# Reshaping an Antibody Interface on a Clostridium Phage Protein

The target is a phage protein from Clostridium; the sequence shown may be one domain of it. The binder is an antibody Fv, a heavy and a light variable domain. Every structure and every effect on binding described here is computed from a structural model: plausible, but not checked by measurement.

Target sequence: MLDNVFETIVIGSNTEFLDIPEKDFFSNYDRLDIESAQSFAEKYFSMREKNGTPYVKDIKIDNSIHRVKIIVDVYKKKDEDIENSFISMSDEI

Starting antibody sequence: VH: EVQLVESGGGLVKPGGSLRLSCAASGFTFSDYNMHWVRQAPGKGLEWVSSISSRRGTTYYADSVKGRFTISRDNSGNSLFLQMNSLRVEDTAVYYCARETDDYGGGTLSYRLENWGQGTLVTVSS VL: QSVLTQTPSASGTPGQRVTISCSGSRSNIGLFGVYWFQQFPGAAPQLLIYRDDERPSGVPARFSGSKSDTSASLAISGLRSEDEAHYYCAAYDNSLRRTVFGGGTKVTVL

In silico complex, binder last:
């Protein structure tokens, strides 16, 4: 399931895009919402041993190519104080 | 044509039990998330419980958690709600509903598209 | 207590336009498609509008839906006596991880 994930890292920011086949995402999750996307992102970072903690910023489905897109901001250990001051998913635009 | 038919409602004393059934036809039952929604007399709609198609995951409103159990029999095209420790405030028409999902237009939608006609549960002394 | 806020009633005379509002939040209407039900007395709810502004087959064009930010509206143009019913909005809510409903709007045709 994780072998078909494409990553795009936005140069100069903490933002990453995870691009997953729709079929693979929904084989493990009943719905796409912020909580399931966050669960996927945390599992992906853990299994790939990636540095930092992902926080889901946005979710999308590309129906034309049947892919799920999860947009995360990634915070490394030294950024934890910044994370605490900015975390409120219910208040984000 | 999608059809959902509820049964098993009736009059029961507080503390009693009932088991509701929903017979499904006109679609591949095992492919769809299913829900129970209730409506107290003269009141609005209240979501009660859901069961997912893929994983069989169950979800409950706080007001019924620990007392109600949702289940499904995919080979028998049936949805169930076991209601224990019934209270007067559980009095309502109980609807079975089929969820459909829609990813078109770039907007996710998870909607309760098809409803049965409901079965009345009255909890009274 | 409903999660989505609707005005409790609206009225009009035949031929008028009636608009029903539905107010939510970023966790529901702001993220997910809104749908609307029509419910006649003694009957089950029936889907009237889905994905904000789409009509199922058989629903007359005088029913229209719209959404802006975290609010949605249902409009009934050319109001008819058979439109007298309760109308509910609904959406999936990300925080509650379930469907949430409005409290309903009773439309009266004078």
């Amino acid at each position: 399931m994780l072998d078909n994930v494409f990553e795009t890292i936005v140069i100069g920011s903490n933002t990453e895009f995870l691009d997953i086949p729709e079929k693979d995402f929904f084989s493990n999750y009943d719905r796409l919402d912020i909580e399931s996307a966050q669960s996927f992102a945390e599992k992906y970072f853990s299994m790939r041993e990636k540095n930092g903690t992902p926080y889901v910023k946005d979710i999308k489905i590309d129906n034309s190519i049947h892919r799920v897109k999860i947009i995360v901001d990634v915070y490394k250990k030294k950024d934890e104080d910044i994370e605490n001051s900015f975390i409120s998913m219910s208040d984000e635009i | 044509e999608v059809q959902l038919v509820e049964s098993g409602g009736g009059l029961v004393k507080p503390g009693g039990s009932l088991r509701l059934s929903c017979a499904a036809s006109g679609f591949t039952f095992s492919d769809y998330n299913m829900h129970w929604v209730r409506q107290a007399p003269g009141k609005g709609l209240e979501w009660v419980s859901s069961i997912s198609s893929r994983r069989g995951t169950t979800y409950y409103a706080d007001s019924v958690k620990g007392r109600f159990t949702i289940s499904r029999d995919n080979s028998g095209n049936s949805l169930f709600l076991q209601m224990n420790s019934l209270r007067v405030e559980d009095t309502a028409v109980y609807y079975c509903a089929r969820e459909t999902d829609d990813y078109g237009g770039g907007t996710l939608s998870y909607r309760l598209e098809n409803w049965g006609q409901g079965t009345l549960v009255t909890v009274s002394s | 207590q409903s999660v989505l806020t609707q005005t409790p009633s609206a009225s009009g005379t035949p031929g008028q336009r009636v608009t029903i509002s539905c107010s939510g939040s970023r966790s529901n209407i702001g993220l997910f498609g809104v749908y609307w039900f029509q419910q006649f007395p003694g009957a089950a709810p029936q889907l009237l509008i889905y994905r904000d502004d789409e009509r199922p087959s058989g629903v007359p064009a005088r029913f229209s839906g719209s959404k802006s930010d975290t609010s949605a509206s249902l409009a009934i143009s050319g109001l008819r006596s058979e439109d007298e019913a309760h109308y509910y909005c609904a959406a999936y809510d990300n925080s509650l991880r379930r469907t949430v409903f409005g409290g309903g709007t009773k439309v009266t045709v004078l």

Binder residues carry the prefix H: or L: for their chain, and residues without a prefix belong to the target. Antibody numbering simply runs along each chain as shown.

The site centers on the stretch from Phe26 to Glu35, with Ile61 from a neighboring strand. It mixes greasy side chains (Phe26, Leu32, Ile34, Ile61) with charged ones (Asp30, Arg31, Asp33, Glu35). In the starting model, heavy CDR2 covers Phe26, Asn28 and Asp30, heavy CDR3 reaches Arg31, Leu32 and Ile61, and the light chain covers Asp33 to Glu35. Each mutant below is compared with the reference, meaning the best design so far.

## Light CDR3 beside Ile34

The first mutant carries L:N94Y. L:Asn94 lies against Ile34, and its side chain hydrogen-bonds to that residue's backbone. Where L:N94Y is made, this binder's affinity is predicted to slip, so the starting design remains the reference. The model gives no trustworthy placement for the tyrosine, so its contacts cannot be read. Its bulk may be too much for a place that held a small polar side chain.

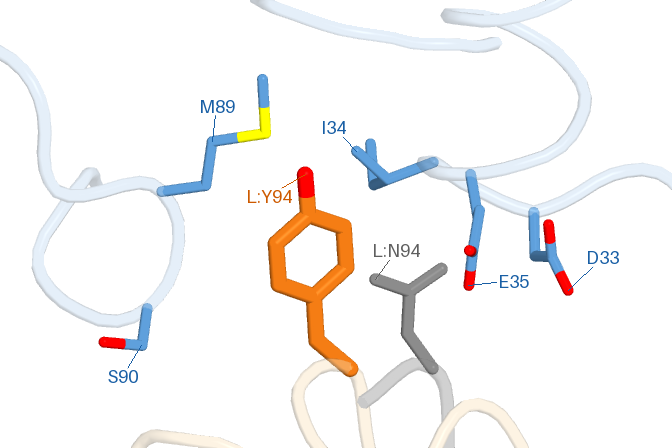
Close-up of L:N94Y, laid onto the earlier design's pose, near Asp33, Ile34 and Glu35, with the old side chain gray, the new one orange and the target's residues blue. These views use one predicted model apiece and draw its polar contacts as dashes; the text counts only contacts that most of the models share.

## Heavy CDR2 over Asn28 and Asp30

The next mutant pairs H:R55F in CDR2 with H:G106D in CDR3. H:Arg55 rests on Asn28 and hydrogen-bonds to its backbone, while H:Gly106 has no lasting contact. For H:R55F with H:G106D, the model expects binding to rise, and the pair enters the reference. H:Phe55 now spreads over Asn28, Tyr29 and Asp30, and its backbone hydrogen-bonds to Asp30. H:Asp106 only grazes Lys60. Elsewhere, L:Phe32 gains contact with Ile59, and H:Tyr59 loses a hydrogen bond to Asp30. The broad aromatic contact may help, but the two substitutions are not separated.

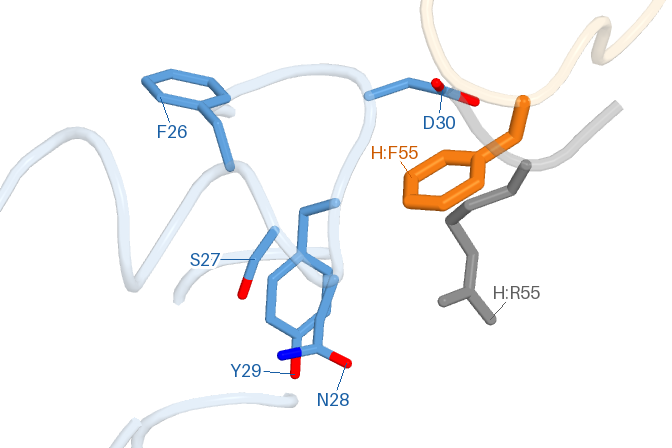
Close-up of H:R55F near Phe26, Asn28, Tyr29 and Asp30.

H:R54V and H:F55K come together in the following mutant. H:Arg54 touches Phe26 and hydrogen-bonds to its backbone; H:Phe55 makes the contacts just described. The binder bearing this pair is predicted to engage the target less tightly than the reference does, and neither substitution is kept. H:Val54 makes only slight contact with Phe26, Ser27 and Asp30. H:Lys55 still meets Asn28 and keeps the backbone bond to Asp30, but no longer covers Tyr29. Valine cannot replace arginine's side-chain hydrogen bond, which may account for part of the loss.

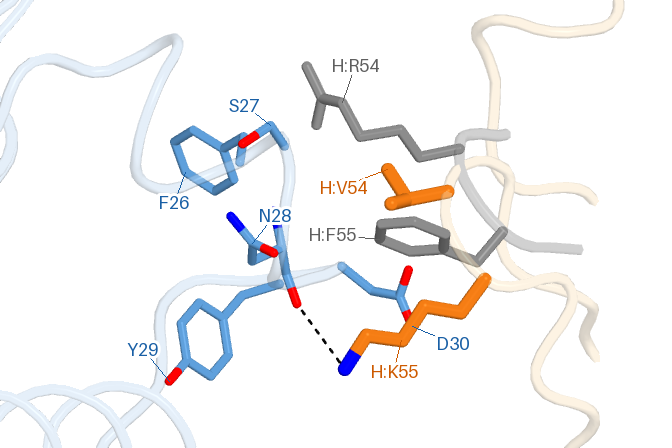
Close-up of H:R54V and H:F55K near Phe26, Ser27, Asn28, Tyr29 and Asp30.

## Heavy CDR3 and light CDR1 on the greasy patch

In heavy CDR3, the substitution is H:L108I. H:Leu108 sits against Leu32 and Ile61. Where H:L108I is made, this binder's affinity is predicted to climb, and the isoleucine joins the reference. H:Ile108 holds both earlier contacts and adds Ile59 and Lys60. The likely reason is wider hydrophobic contact from a side chain of the same size.

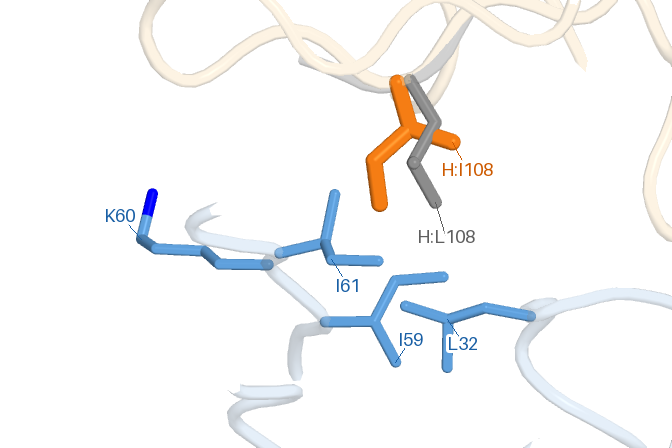
Close-up of H:L108I near Leu32, Ile59, Lys60 and Ile61.

Light CDR1 then takes L:L31I. L:Leu31 rests on Ile34. For L:L31I, the model expects binding to hold, and the reference keeps its leucine. L:Ile31 touches Ile34 only lightly. Since both side chains are greasy and equal in size, the exchange probably changes little.

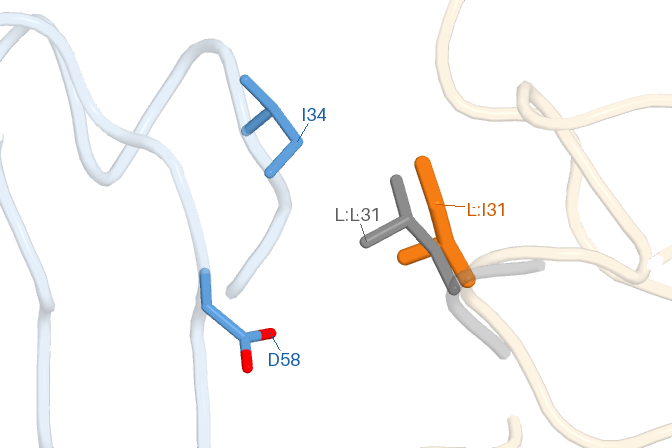
Close-up of L:L31I near Ile34 and Asp58.

## Heavy CDR2 at Phe26, light CDR3 at Ile34

H:R54H returns to heavy CDR2, this time alone. H:Arg54 again touches Phe26 and hydrogen-bonds to its backbone. The binder bearing H:R54H is predicted to engage the target less tightly than the reference does, so arginine stays. H:His54 loses Phe26 and merely brushes Asp30. The shorter side chain probably cannot keep the arginine's hydrogen bond.

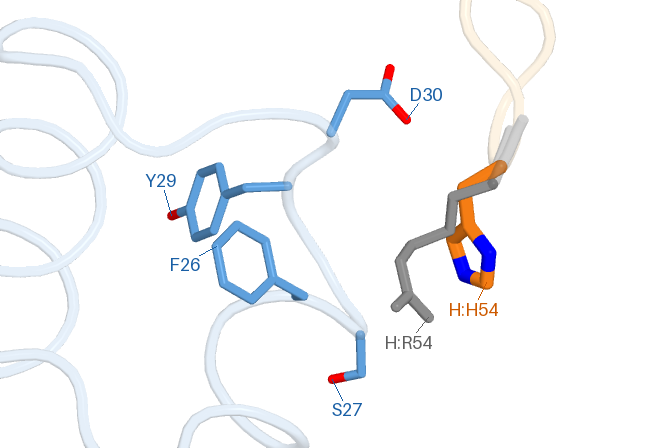
Close-up of H:R54H near Phe26, Ser27, Tyr29 and Asp30.

Light CDR3 is changed again, now with L:N94S. L:Asn94 still lies on Ile34 and bonds to its backbone. Where L:N94S is made, this binder's affinity is predicted to climb, and the serine is carried forward. L:Ser94 makes the same two contacts with Ile34, so the local picture does not explain the gain. Elsewhere, L:Arg26 forms a salt bridge with Asp58, an attraction of opposite charges that may contribute.

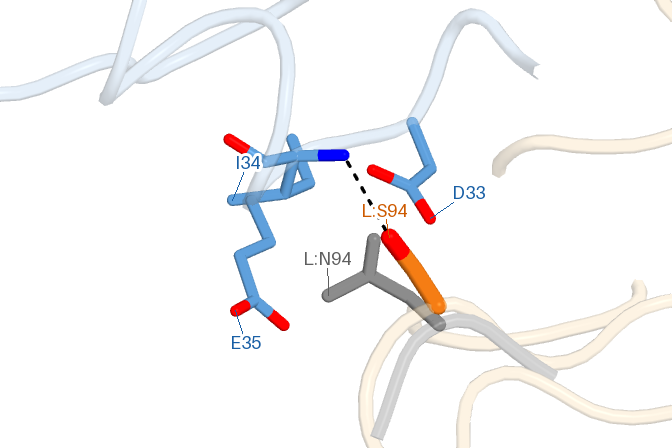
Close-up of L:N94S near Asp33, Ile34 and Glu35.

## Several loops changed at once

One mutant combines H:R54N, H:E99Q and H:G105A. H:Arg54 bonds to the backbone of Phe26, H:Glu99 forms a salt bridge with Arg31, and H:Gly105 has no lasting contact. For this trio, the model expects binding to fall steeply, and the reference is unchanged. No placement is reliable enough to show new contacts. Replacing H:Glu99 with neutral glutamine removes the charge behind its salt bridge, a plausible cost, but the three effects cannot be told apart.

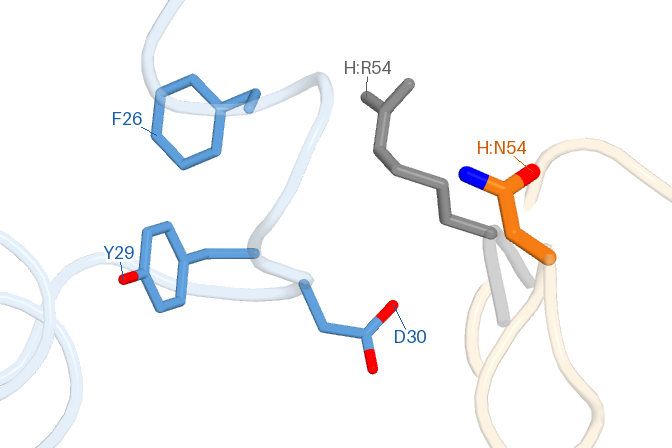
Close-up of H:R54N, laid onto the earlier design's pose, near Phe26, Tyr29 and Asp30.

Another trio is H:I108E, L:R26K and L:F32R. H:Ile108 covers Leu32, Ile59, Lys60 and Ile61; L:Arg26 pairs with Asp58 and hydrogen-bonds to the backbone of Lys57; L:Phe32 rests on Asp33 and Ile59. The binder bearing all three is predicted to engage the target far less tightly than the reference does, and none is adopted. Again the model settles on no dependable pose. Two of the changes put charge where greasy side chains met isoleucines, which is probably unfavorable, though no single substitution can be blamed.

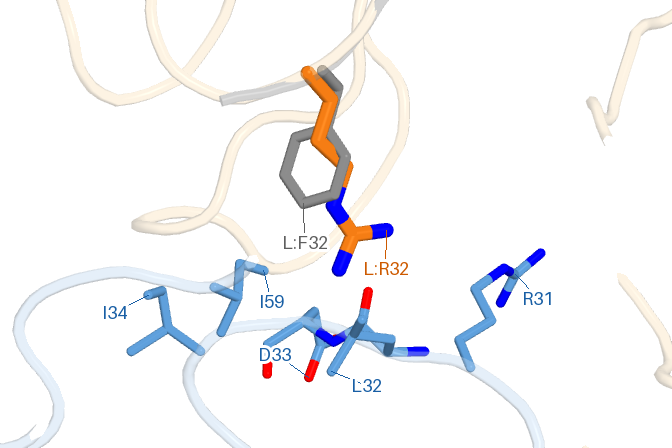
Close-up of L:F32R, laid onto the earlier design's pose, near Arg31, Leu32, Asp33, Ile34 and Ile59.

## Heavy CDR2 and light CDR3 around Arg31 and Asp33

H:Y59W swaps one aromatic residue for another in heavy CDR2. H:Tyr59 has only a glancing contact with Arg31. Where H:Y59W is made, this binder's affinity is predicted to be preserved, and the reference keeps tyrosine. H:Trp59 rests on Asp30 instead. With an aromatic ring in both cases, the two contacts may be worth much the same.

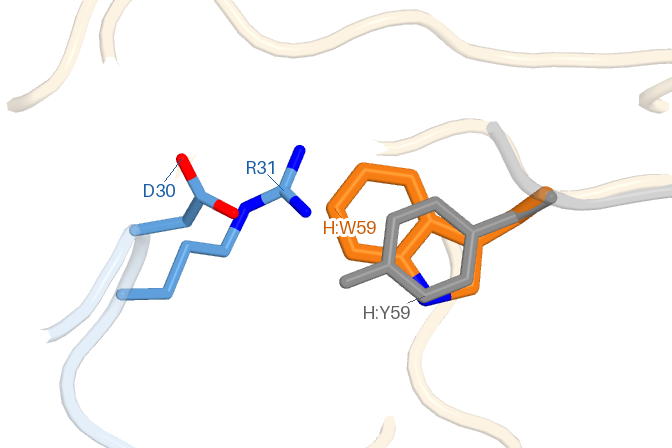
Close-up of H:Y59W near Asp30 and Arg31.

Next, L:R97S alters light CDR3. L:Arg97 forms salt bridges with Asp33 and Glu35 and lies against Glu35. For L:R97S, the model expects binding to fall, so arginine remains. L:Ser97 hydrogen-bonds to Asp33 but leaves Glu35 without a partner here. Losing a positive charge between two acidic residues is the likely cost.

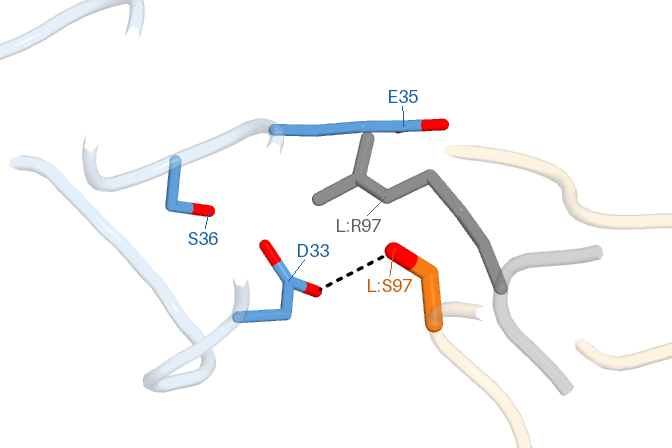
Close-up of L:R97S near Asp33, Glu35 and Ser36.

H:G105L and L:Y92S are made together. H:Gly105 has no lasting contact; L:Tyr92 lies on Arg31 and Asp33 and hydrogen-bonds to Asp33. The binder bearing both is predicted to engage the target far less tightly than the reference does, and the pair is dropped. H:Leu105 just reaches Ile61, and L:Ser92 hydrogen-bonds to Arg31. Meanwhile H:Glu99 loses its salt bridge with Arg31, H:Ile108 its contact with Ile61, and L:Phe32 its contact with Ile59. Loss of the tyrosine's broad ring may matter, but the pair does not isolate it.

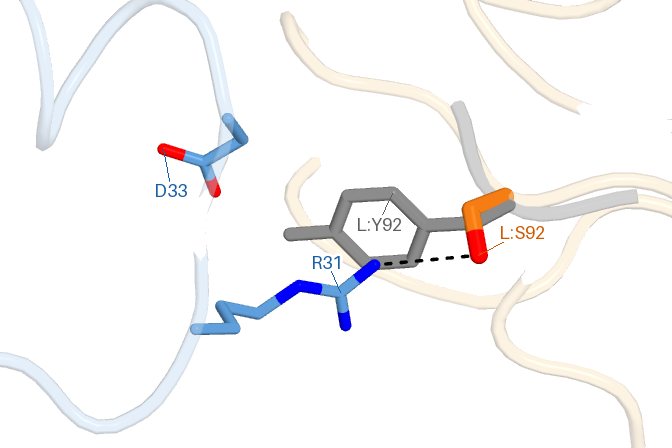
Close-up of L:Y92S near Arg31 and Asp33.

H:Y59W reappears, joined by L:S95T. H:Tyr59 grazes Arg31, and L:Ser95 has no lasting contact. Where both are made, this binder's affinity is predicted to be preserved, and the reference stands. H:Trp59 again rests on Asp30, while L:Thr95 contacts nothing lasting. The aromatic exchange looks neutral here too.

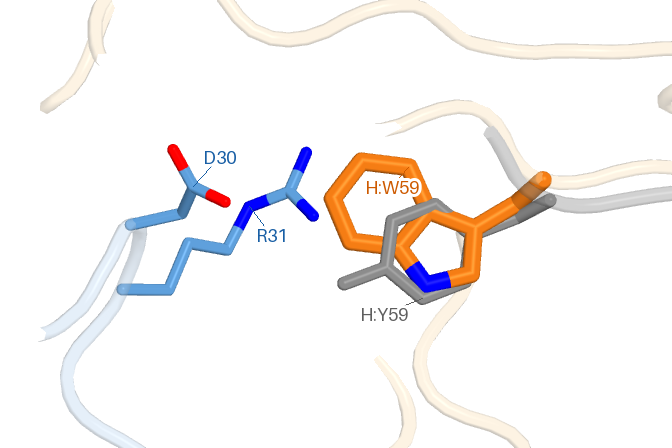
Close-up of H:Y59W, from the mutant that also carries L:S95T, near Asp30 and Arg31.

L:S95T is then made alone, at a position with no lasting contact. For L:S95T, the model expects binding to hold, and serine stays in the reference. The threonine makes no lasting contact either, which fits a small change away from the target.

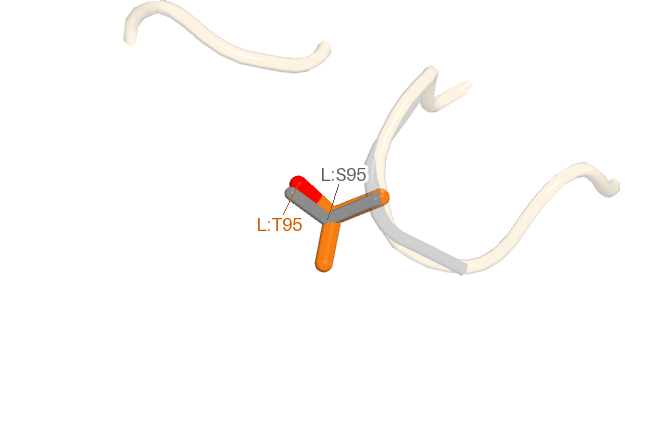
Close-up of L:S95T, with no target residue close enough to be drawn.

L:Y92R tests light CDR3's tyrosine by itself. L:Tyr92 covers Arg31 and Asp33 and hydrogen-bonds to Asp33. The binder bearing L:Y92R is predicted to engage the target far less tightly than the reference does, and tyrosine is retained. The arginine has no reliable placement. It gives up the aromatic ring and brings a positive charge toward Arg31, so repulsion is a reasonable suspicion.

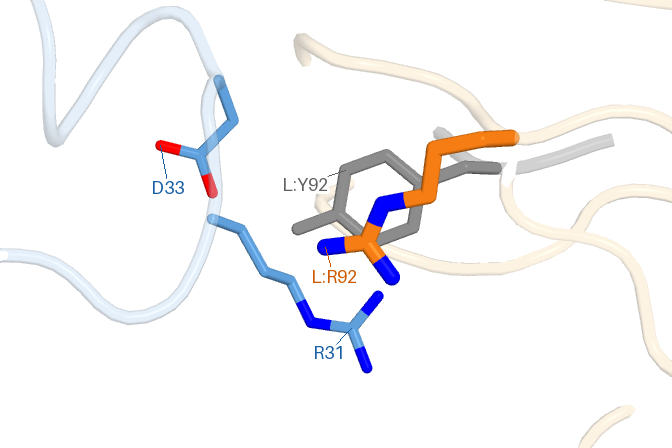
Close-up of L:Y92R near Arg31 and Asp33.

## Light CDR1 and CDR3 with the heavy CDR3 stem

This mutant joins H:R111E, L:F32M and L:R97S. H:Arg111 has no lasting contact, L:Phe32 rests on Asp33 and Ile59, and L:Arg97 pairs with Asp33 and Glu35. Where all three are made, this binder's affinity is predicted to climb, and the trio enters the reference. The whole pose shifts. L:Met32 now lies on Leu32 and Ile61, L:Ser97 bonds to and rests on Asp33, and H:Glu111 still has no lasting contact. H:Arg54 moves from Phe26's side chain to Ser27, H:Tyr59 settles on Arg31, and H:Ile108 reaches Glu22, while H:Tyr103 loses Phe26 and Ile61. Methionine's greasy contacts may help, but the gain belongs to the combination; L:R97S alone was predicted to weaken binding.

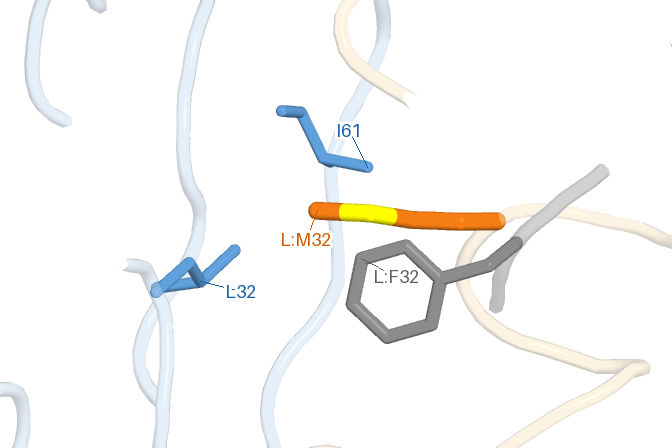
Close-up of L:F32M, with the old binder laid onto the new pose, near Leu32 and Ile61.

This last mutant is the best design overall, with binding predicted to be far stronger than the starting antibody's. It differs from the start by H:R55F, H:G106D, H:L108I, H:R111E, L:F32M, L:N94S and L:R97S.

Final antibody sequence: VH: EVQLVESGGGLVKPGGSLRLSCAASGFTFSDYNMHWVRQAPGKGLEWVSSISSRFGTTYYADSVKGRFTISRDNSGNSLFLQMNSLRVEDTAVYYCARETDDYGGDTISYELENWGQGTLVTVSS VL: QSVLTQTPSASGTPGQRVTISCSGSRSNIGLMGVYWFQQFPGAAPQLLIYRDDERPSGVPARFSGSKSDTSASLAISGLRSEDEAHYYCAAYDSSLSRTVFGGGTKVTVL

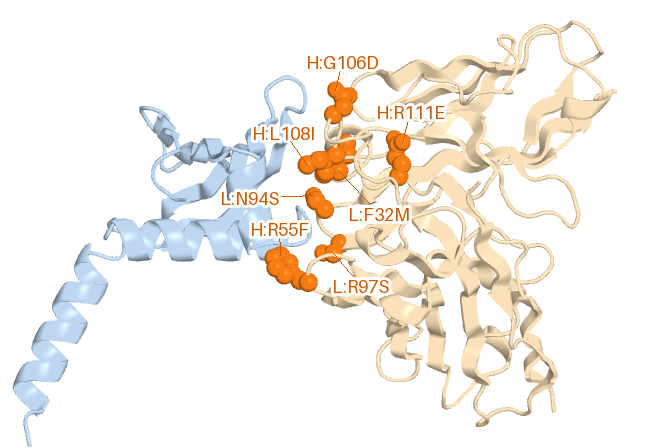
The whole final complex, with the target pale blue, the binder pale orange and the side chains that differ from the start shown as orange spheres.

## What this target wants from a binder

The predictions favor a binder that sets greasy side chains on the Leu32 and Ile61 patch and polar or charged ones around it. At H:108, isoleucine is favored over leucine; glutamate appeared only within a trio that fared badly. At L:32, phenylalanine and methionine both serve in good designs, while arginine was tried only in that same trio.

Near Phe26, the predictions favor keeping arginine at H:54. Histidine alone costs binding, and valine and asparagine appeared only in weaker combinations. At H:55, phenylalanine is the better-supported choice, though it was never tested apart from a partner.

Around Arg31, L:92 calls for tyrosine: arginine alone is predicted to be very costly, and serine did badly alongside another change. H:Glu99 offers Arg31 an opposite charge worth keeping, although it was never tested alone. H:Ser52 and H:Thr57 hydrogen-bond to Asp30 in the final model and were left untouched.

Beside Ile34, L:94 favors a small polar residue, serine over asparagine, and a bulky tyrosine is best avoided. L:97 depends on its surroundings: arginine is preferred in the earlier pose, yet serine belongs to the best design. H:59 accepts tyrosine or tryptophan, L:31 leucine or isoleucine, and L:95 serine or threonine, so these positions offer little predicted gain from such conservative swaps.